# Reading an antibody interface with a Rhizopogon kinase-domain protein

The target is a protein kinase domain-containing protein from the fungus Rhizopogon. Its site combines helices and loops, with hydrophobic side chains lying among charged ones.

Target sequence: MILEFTTPSYLTTSIRGNIRWAAPELFEVPEDDDENEAAPLLSIECDIYSFGSITLQVLTCKVPYYNVKKDHVVLEQVIRGKKPEPPKELQIALVHWEFIERCWLSRSHRPTVGEVVVFVAREL

Starting antibody Fv: VH: EVQLVQSGAEVKKPGSSVKVSCKASGGTLEGYYVSWVRQAPGQGLEWMGGIFPSSGITNYAQKFQGRVTITADESTSTAYMELSSLRSEDTAVYYCARLQVGAENPDDSSWGQGTLVTVSS VL: NFMLTQPHSVSESPGKTVTISCTRSSGDINIGFVYWYQQRPGSAPTTVIYRYDERKSGVPDRFSGSIDSSSNSASLTISGLKTEDEADYYCQSLDYDTYELVFGGGTKLTVL

This is the structural model for those sequences.
């Protein structure tokens, strides 16, 4: 899931519908004065993170952070690095859950697109 | 923190079966994958199989397929491992463990104290 | 099906650093998490490292985990060795084809 960051108003609107699936780095604010030199926040690694959250939703039939009612509380948890919890009553196969967790690792440790393709092909 | 308490040591004859229990204390097995791992004297750890207690979904190491049966009783928060057709090489300490797969909290992992099963004639 | 190969034993003096390797025989080491367990003599194993490099609560920060795709291996590094670190150490990963948990052969660490 790729978010467009062309204006502050557009950025805010685009993110609100997707925060439960969004990688935490999408909400980082540069601390230095050269904010106009910031690279686009969207990356393939952000899409891999979102793939993990979508996979959790498909396997459990519940949105990520289903136990948290208010979206602004979800945003706070995402920014802190807290990950979605699987429903206790719905068991996910070990291989599927482990792959989902890999999608939620730090940016550089996430699965590659090739690994995602293999995972999807094997589970079809 | 959850403690896994296993049944006591057993001495068995070749050809018989043994059933080892593993009870969660201070918590539950529900929502966690419970593994069984054995260790023969002077040897390393060998995974035998495991269970998701809520669903009853089991996985078995190929080496033990057909001889091992893993079950769980949700009402008592207890998992069981039964090994049949015992041989002398099955003499080992048998551990149950919540080997963490999928949970966010690393402190949820825990090992039982082990159960020595001795197979001798 | 893959195997995880560890050195049989390593030894080092107190205060020094040791690295225990865990080499995967087939398939990439980064397919599936790698866990590390410590077993002191006469005791049940305990978890030290989960998910490649995350320490379990209460484990000293002188314990660290890593992976290296070029050698297809994971490593447990213990700096500032203490005599209490003398134990057997096992790596473990999940086999995605068989759904089996695979343990390494174990490494005996002696602190002299």
């Amino acid at each position: 899931m790729i978010l467009e960051f062309t204006t502050p108003s557009y950025l805010t609107t685009s993110i609100r519908g997707n925060i439960r699936w969004a990688a935490p780095e999408l909400f980082e604010v540069p601390e230095d004065d050269d904010e106009n030199e910031a690279a686009p926040l969207l990356s393939i690694e952000c899409d891999i993170y979102s793939f993990g959250s979508i996979t959790l939703q498909v396997l459990t039939c519940k949105v990520p952070y289903y136990n948290v009612k208010k979206d602004h509380v979800v945003l706070e948890q995402v920014i802190r690095g807290k990950k979605p919890e699987p429903p206790k009553e719905l068991q996910i196969a070990l291989v599927h859950w482990e792959f989902i967790e890999r999608c939620w690792l730090s940016r550089s440790h996430r699965p590659t697109v090739g690994e995602v393709v293999v995972f999807v092909a094997r589970e079809l | 923190e959850v403690q896994l308490v296993q049944s006591g040591a057993e001495v068995k004859k070749p050809g018989s079966s043994v059933k080892v229990s593993c009870k969660a204390s201070g918590g539950t097995l529900e929502g966690y994958y419970v593994s069984w791992v054995r260790q023969a004297p002077g040897q390393g750890l060998e995974w035998m199989g495991g269970i998701f207690p809520s669903s009853g979904i089991t996985n078995y190491a190929q080496k033990f397929q057909g001889r091992v049966t893993i079950t769980a009783d949700e009402s008592t928060s207890t998992a069981y491992m039964e090994l049949s057709s015992l041989r002398s090489e099955d003499t080992a300490v048998y551990y149950c463990a919540r080997l963490q797969v999928g949970a966010e909290n690393p402190d949820d992992s825990s090992w039982g104290q082990g159960t020595l099963v001795t197979v001798s004639s | 099906n893959f195997m995880l190969t560890q050195p049989h034993s390593v030894s080092e003096s107190p205060g020094k650093t040791v690295t225990i390797s865990c080499t995967r025989s087939s398939g990439d080491i980064n397919i599936g998490f790698v866990y590390w367990y410590q077993q002191r003599p006469g005791s049940a194993p305990t978890t030290v490292i989960y998910r490649y490099d995350e320490r379990k609560s209460g484990v000293p920060d002188r314990f660290s985990g890593s992976i290296d795709s070029s050698s297809n291996s994971a490593s447990l590094t213990i700096s500032g060795l203490k005599t209490e670190d003398e134990a057997d150490y096992y790596c473990q990963s999940l086999d995605y084809d068989t759904y089996e948990l695979v343990f390494g052969g174990g490494t005996k660490l002696t602190v002299l």

All structures here are computed models, and the binding outcomes are predictions drawn from them, not measurements. Binder residues are marked VH or VL and numbered sequentially along each chain. Each variant is compared with the incumbent, the best design so far.

## Variant 1

Problem: What's the predicted binding verdict on VL p.Phe33Arg?

Solution: Unfavorable: weaker binding is predicted. VL Phe33 lies against target Glu98, Glu101, Arg102 and Leu105, with a backbone hydrogen bond to Glu98. The arginine variant cannot be placed reliably. Despite the nearby glutamates, this surface probably suits a flat ring better than a flexible cation.

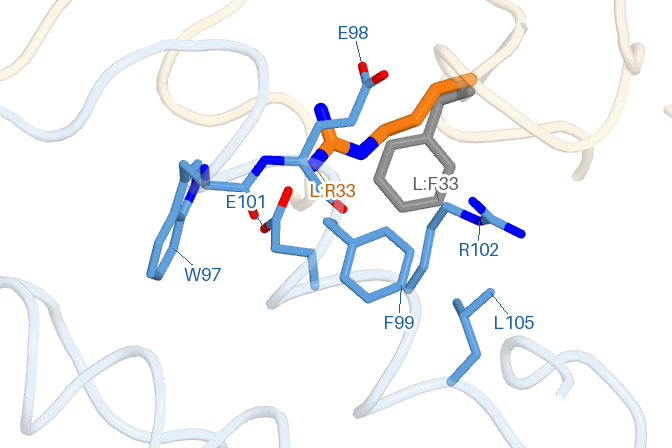
VL p.Phe33Arg is laid onto the earlier pose, old side chain gray and new orange, with target Trp97, Glu98, Phe99, Glu101, Arg102 and Leu105 in blue. Here and below, any dashes link polar atoms that lie close in one sampled model; the text goes by what most predictions agree on, which may be fewer bonds.

## Variant 2

Problem: Give me a call on VL p.Tyr99Phe: keep, cut, or indifferent?

Solution: Cut; predicted binding worsens. VL Tyr99 rests on target Val95. Phenylalanine removes only the hydroxyl, yet the pose becomes uncertain, suggesting that a polar tip matters here.

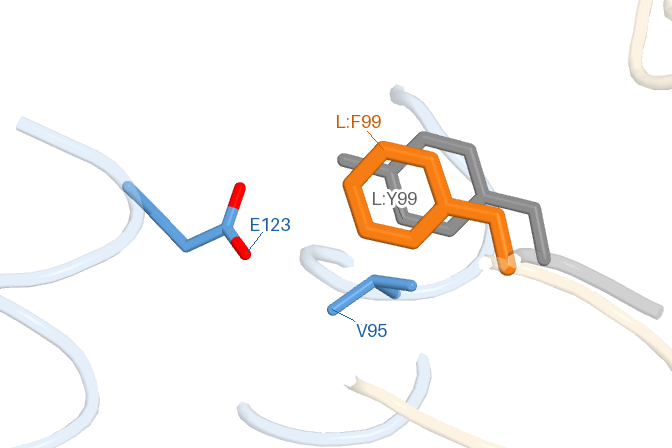
VL p.Tyr99Phe appears with target Val95 and Glu123.

## Variant 3

Problem: If we make VH p.Ala103Trp, do we lose predicted affinity?

Solution: No, predicted affinity is about the same, and the incumbent stays. VH Ala103 grazes target Trp97 and Glu101. Tryptophan adds packing and a backbone hydrogen bond to that glutamate, but the extra contact brings no clear benefit.

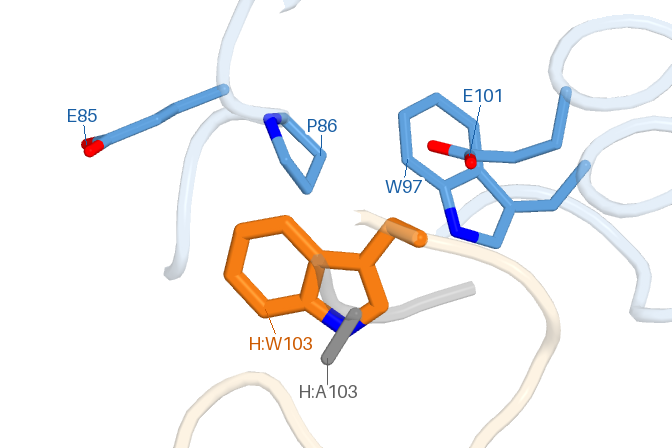
VH p.Ala103Trp appears with target Glu85, Pro86, Trp97 and Glu101.

## Variant 4

Problem: What's the predicted verdict on VH p.Phe52Leu + VL p.Leu94Trp?

Solution: Unfavorable: modelled binding weakens. VH Phe52 covers target Gln91 and Leu94, while VL Leu94 nestles against target Leu94, Val95 and Glu98. The variant has no dependable pose. Losing one ring or crowding in a larger one could be responsible, and the pair cannot tell us which.

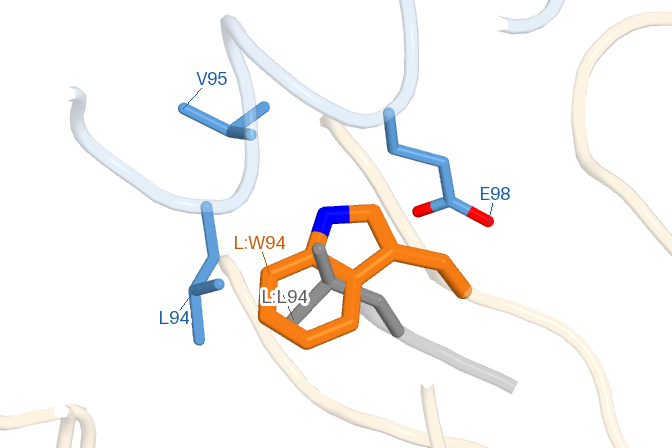
VL p.Leu94Trp appears with target Leu94, Val95 and Glu98.

## Variant 5

Problem: Make a call on VL p.Tyr96Ile: keep, cut, or indifferent?

Solution: Cut; binding is expected to worsen. VL Tyr96 contacts target Val95, Glu98 and Arg122 and hydrogen-bonds to the glutamate. With isoleucine, no trustworthy pose emerges. A short, branched hydrocarbon probably cannot replace the ring's reach and polar end.

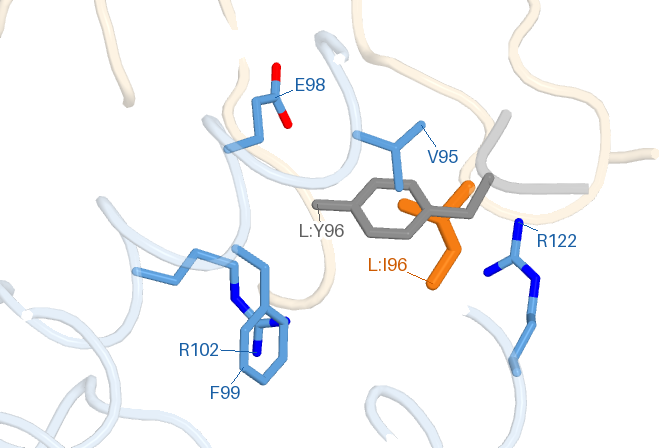
VL p.Tyr96Ile appears with target Val95, Glu98, Phe99, Arg102 and Arg122.

## Variant 6

Problem: If we make VL p.Tyr99Lys, do we lose predicted affinity?

Solution: No, we gain a great deal in the prediction, and this becomes the incumbent. VL Lys99 preserves the tyrosine's contact with target Val95 and adds a salt bridge to target Glu123. Its hydrocarbon stem apparently supplies the packing while its charged tip pairs with the acid. This fits the poorer showing of nonpolar phenylalanine.

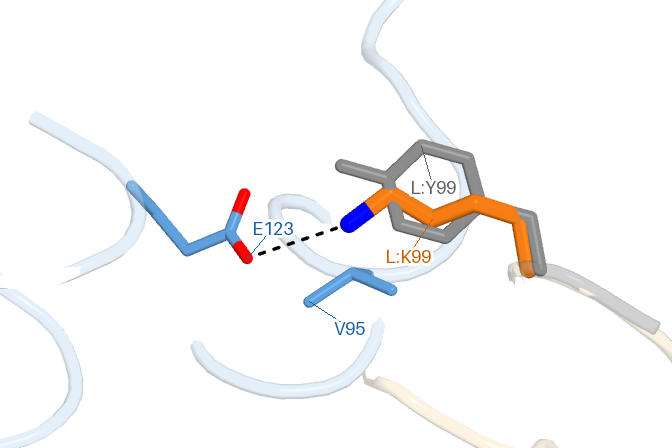
VL p.Tyr99Lys appears with target Val95 and Glu123.

## Variant 7

Problem: What's the predicted binding verdict on VL p.Tyr96Arg?

Solution: Unfavorable: computed binding is weaker. In the incumbent, VL Tyr96 leans on target Val95 and Glu98 and hydrogen-bonds to target Glu98 and Arg102. Arginine retains the valine contact but loses both bonds. It also brings positive charge close to target Arg102, which likely repels it.

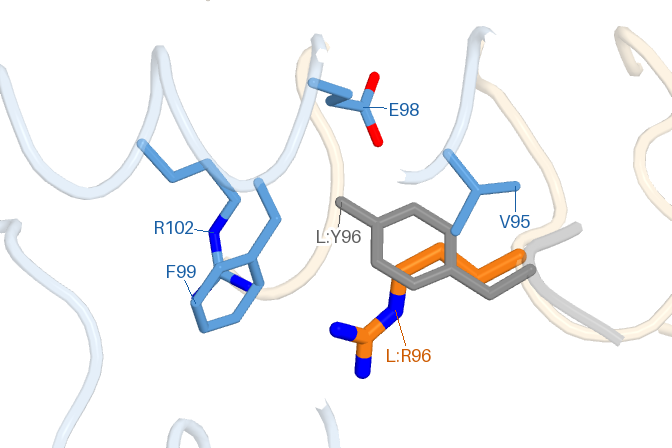
VL p.Tyr96Arg appears with target Val95, Glu98, Phe99 and Arg102.

## Variant 8

Problem: Give me a call on VH p.Val101Ile + VH p.Asp107Glu: keep, cut, or indifferent?

Solution: Indifferent; predicted binding is flat, and neither edit is retained. Neither original residue contacts the target steadily. VH Ile101 only brushes target Trp97 and VH Glu107 finds no lasting partner, so these conservative edits seem to alter little.

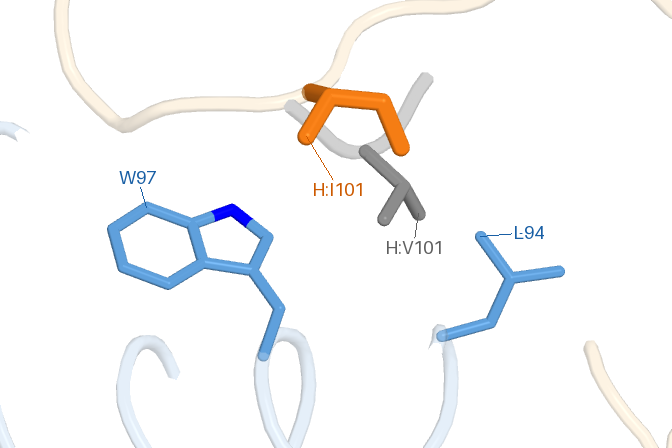
VH p.Val101Ile appears with target Leu94 and Trp97.

## Variant 9

Problem: If we make VH p.Tyr33Asp, do we lose predicted affinity?

Solution: Yes, predicted affinity falls sharply. VH Tyr33 presses against target Leu94, whereas the aspartate variant has no reliable pose. A small charged group probably leaves the leucine poorly covered and is itself costly to bury.

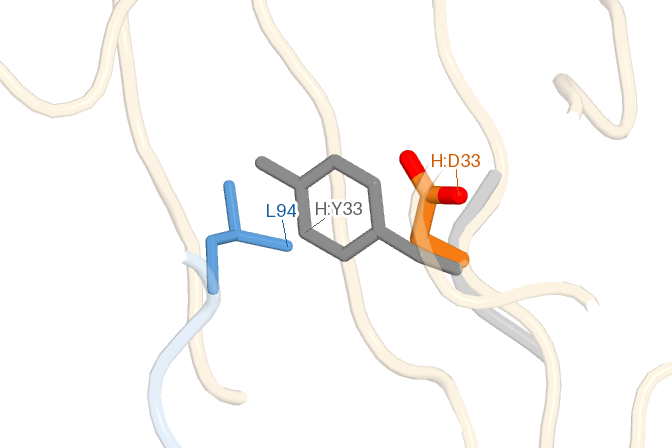
VH p.Tyr33Asp is laid onto the earlier pose, with target Leu94.

## Variant 10

Problem: What's the predicted verdict on VH p.Phe52Asn + VH p.Leu99Arg?

Solution: Favorable: stronger binding is predicted, and both edits enter the incumbent. VH Asn52 keeps the phenylalanine's contact with target Gln91 but gives up target Leu94. VH Leu99 has no steady partner, whereas its replacement forms a salt bridge with target Glu98.

Elsewhere, VH Ser54 meets target Gln91, VH Val101 meets target Ile92, and VH Glu104 hydrogen-bonds to the backbone of target Lys83. Target Glu98 loses its backbone bond from VL Phe33 and its packing with VL Tyr96. The gain may reflect this wider rearrangement, and neither edit can be credited alone.

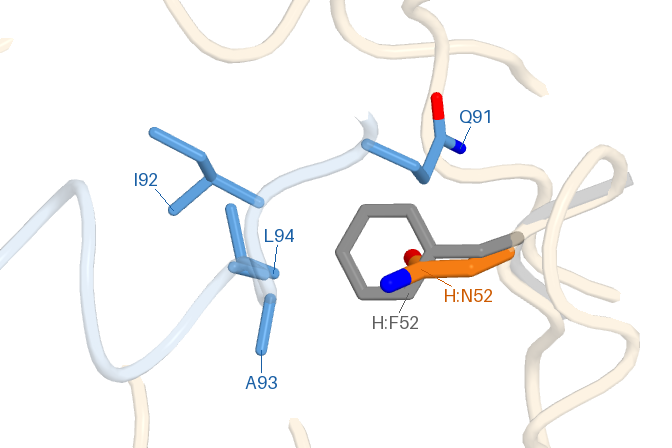
VH p.Phe52Asn appears with the old binder laid onto the new pose, beside target Gln91, Ile92, Ala93 and Leu94.

## Variant 11

Problem: Make a call on VH p.Asn52Leu: keep, cut, or indifferent?

Solution: Cut; modelled binding worsens. Both side chains touch target Gln91, but with leucine, VH Val101 loses its packing against target Leu94, as does VH Glu104 against target Lys83. The polar amide may suit the glutamine better and help seat the neighboring loop.

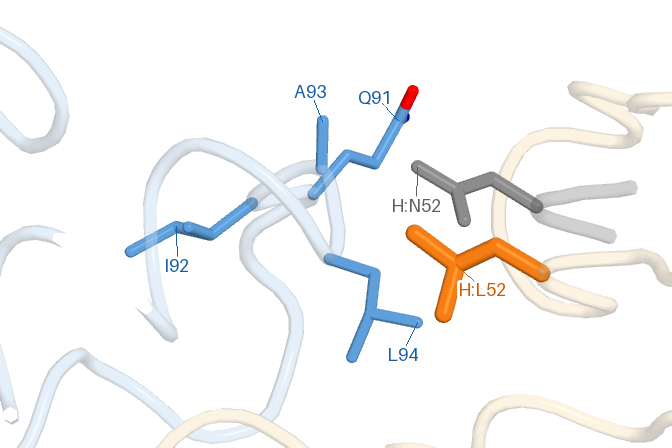
VH p.Asn52Leu appears with target Gln91, Ile92, Ala93 and Leu94.

## Variant 12

Problem: If we make VH p.Ala103Ser, do we lose predicted affinity?

Solution: No, computed affinity holds about level, so alanine stays. Both residues merely skim target Glu85, Trp97 and Glu101, and the added hydroxyl finds no steady hydrogen bond.

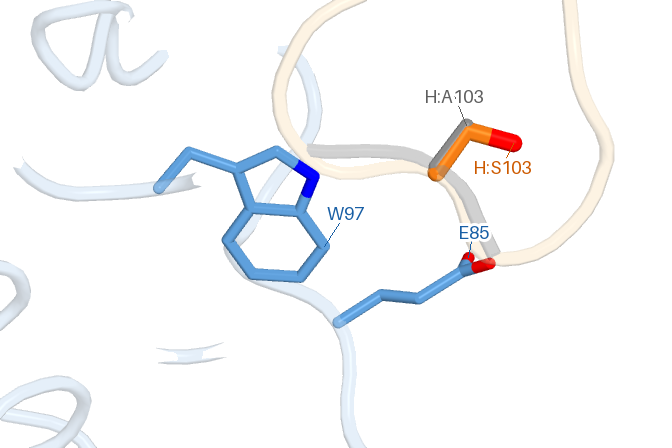
VH p.Ala103Ser appears with target Glu85 and Trp97.

## Variant 13

Problem: What's the predicted binding verdict on VL p.Asn30Arg?

Solution: Favorable: predicted binding strengthens, giving a new incumbent. Both residues make a backbone hydrogen bond to target Arg102, so direct contacts do not explain the gain.

The effect may be indirect. VL Ile31 now touches target Glu115, while VL Tyr96 packs against target Glu98 and hydrogen-bonds to target Arg102. In exchange, VH Arg99 loses its salt bridge to target Glu98, VL Ile31 its backbone bond to target Arg102, and VL Asp97 its packing against target Arg122.

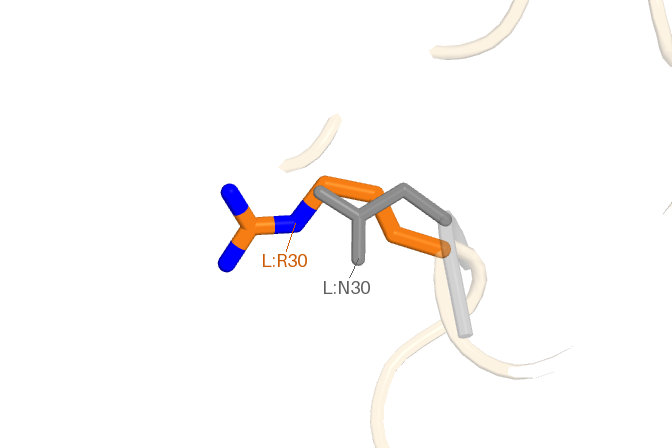
VL p.Asn30Arg appears with no target residue near enough to draw.

## Variant 14

Problem: Give me a call on VH p.Ala103Ser in this new incumbent: keep, cut, or indifferent?

Solution: Indifferent; predicted binding is again flat, and alanine remains. Either side chain makes only glancing contact with target Glu85, Trp97 and Glu101. Together with the tryptophan result, this suggests a tolerant position at the interface's edge.

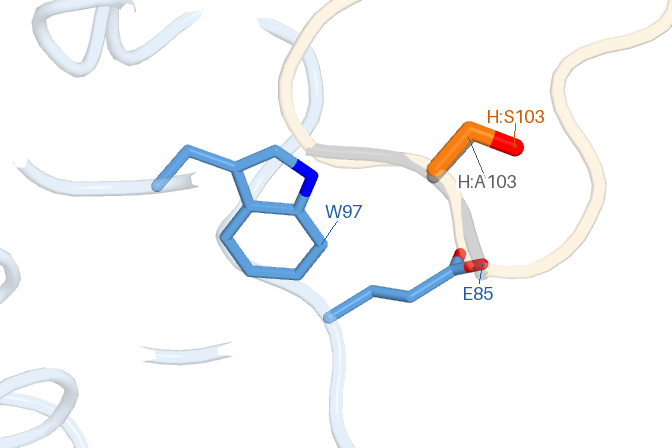
VH p.Ala103Ser is shown beside target Glu85 and Trp97.

## Variant 15

Problem: If we make VL p.Gly32Pro + VL p.Tyr96Glu, do we lose predicted affinity?

Solution: Yes, predicted affinity falls, and the incumbent stands. VL Pro32, like glycine, scarcely reaches target Glu98 and Arg102. VL Glu96 keeps the contact with target Val95 and forms salt bridges with target Arg102 and Arg122, plus a backbone bond to the latter. However, it forfeits the tyrosine's packing and hydrogen bond with target Glu98.

Elsewhere, target Glu98 gains a salt bridge from VH Arg99 and a hydrogen bond from VL Tyr35, and VL Ile31 meets target Arg102. VL Leu94 loses its packing against target Leu94 and Glu98. Lost packing may outweigh the new charge pairs, or proline may strain the loop; neither edit is tested alone.

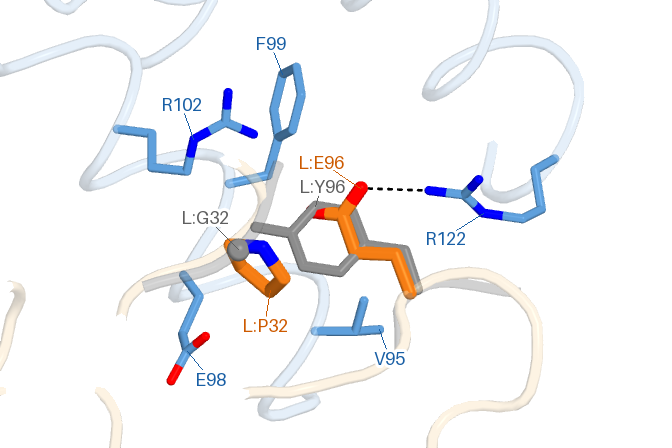
VL p.Gly32Pro + VL p.Tyr96Glu appear with target Val95, Glu98, Phe99, Arg102 and Arg122.

## What this target wants from a binder

Variant 13 is the best design, predicted to bind far better than the start. It carries VH p.Phe52Asn + VH p.Leu99Arg + VL p.Asn30Arg + VL p.Tyr99Lys, and its interface is modelled with confidence.

Final sequence: VH: EVQLVQSGAEVKKPGSSVKVSCKASGGTLEGYYVSWVRQAPGQGLEWMGGINPSSGITNYAQKFQGRVTITADESTSTAYMELSSLRSEDTAVYYCARRQVGAENPDDSSWGQGTLVTVSS VL: NFMLTQPHSVSESPGKTVTISCTRSSGDIRIGFVYWYQQRPGSAPTTVIYRYDERKSGVPDRFSGSIDSSSNSASLTISGLKTEDEADYYCQSLDYDTKELVFGGGTKLTVL

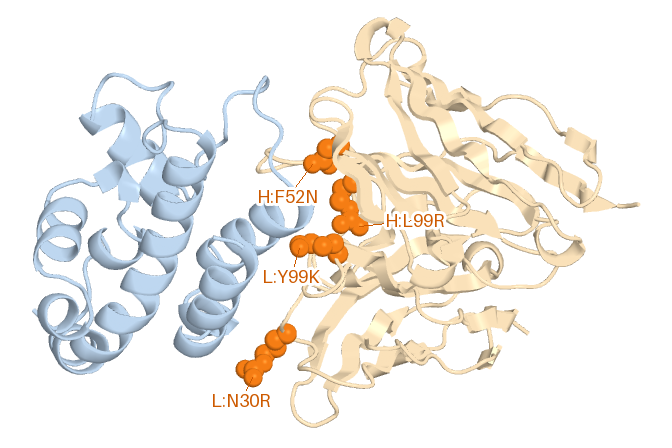
The whole final complex shows the target in pale blue and the binder in pale orange, with side chains that differ from the start as orange spheres.

The predictions favor an aromatic core against the target's helical surface: VH Tyr33 on target Leu94, VL Phe33 across target Glu98, Glu101, Arg102 and Leu105, and VL Tyr96 on target Val95 with hydrogen bonds to target Glu98 and Arg102. VL Leu94 packs alongside them.

Around that core, they favor complementary charges and polar groups. The clearest case is VL Lys99, long enough to touch target Val95 and pair with target Glu123. VL Arg51, VL Asp97 and VH Glu104 bridge to target Glu101, Arg122 and Lys82 respectively, though no edit tests them. Asparagine is preferred to leucine at VH position 52, beside target Gln91, and arginine to asparagine at VL position 30. The separate value of VH Arg99 is unresolved.

The predictions argue against trading the core rings for charged side chains, shortening VL Tyr96 to isoleucine, or putting phenylalanine at VL position 99. Added bulk or a hydroxyl at VH position 103 offers no expected gain.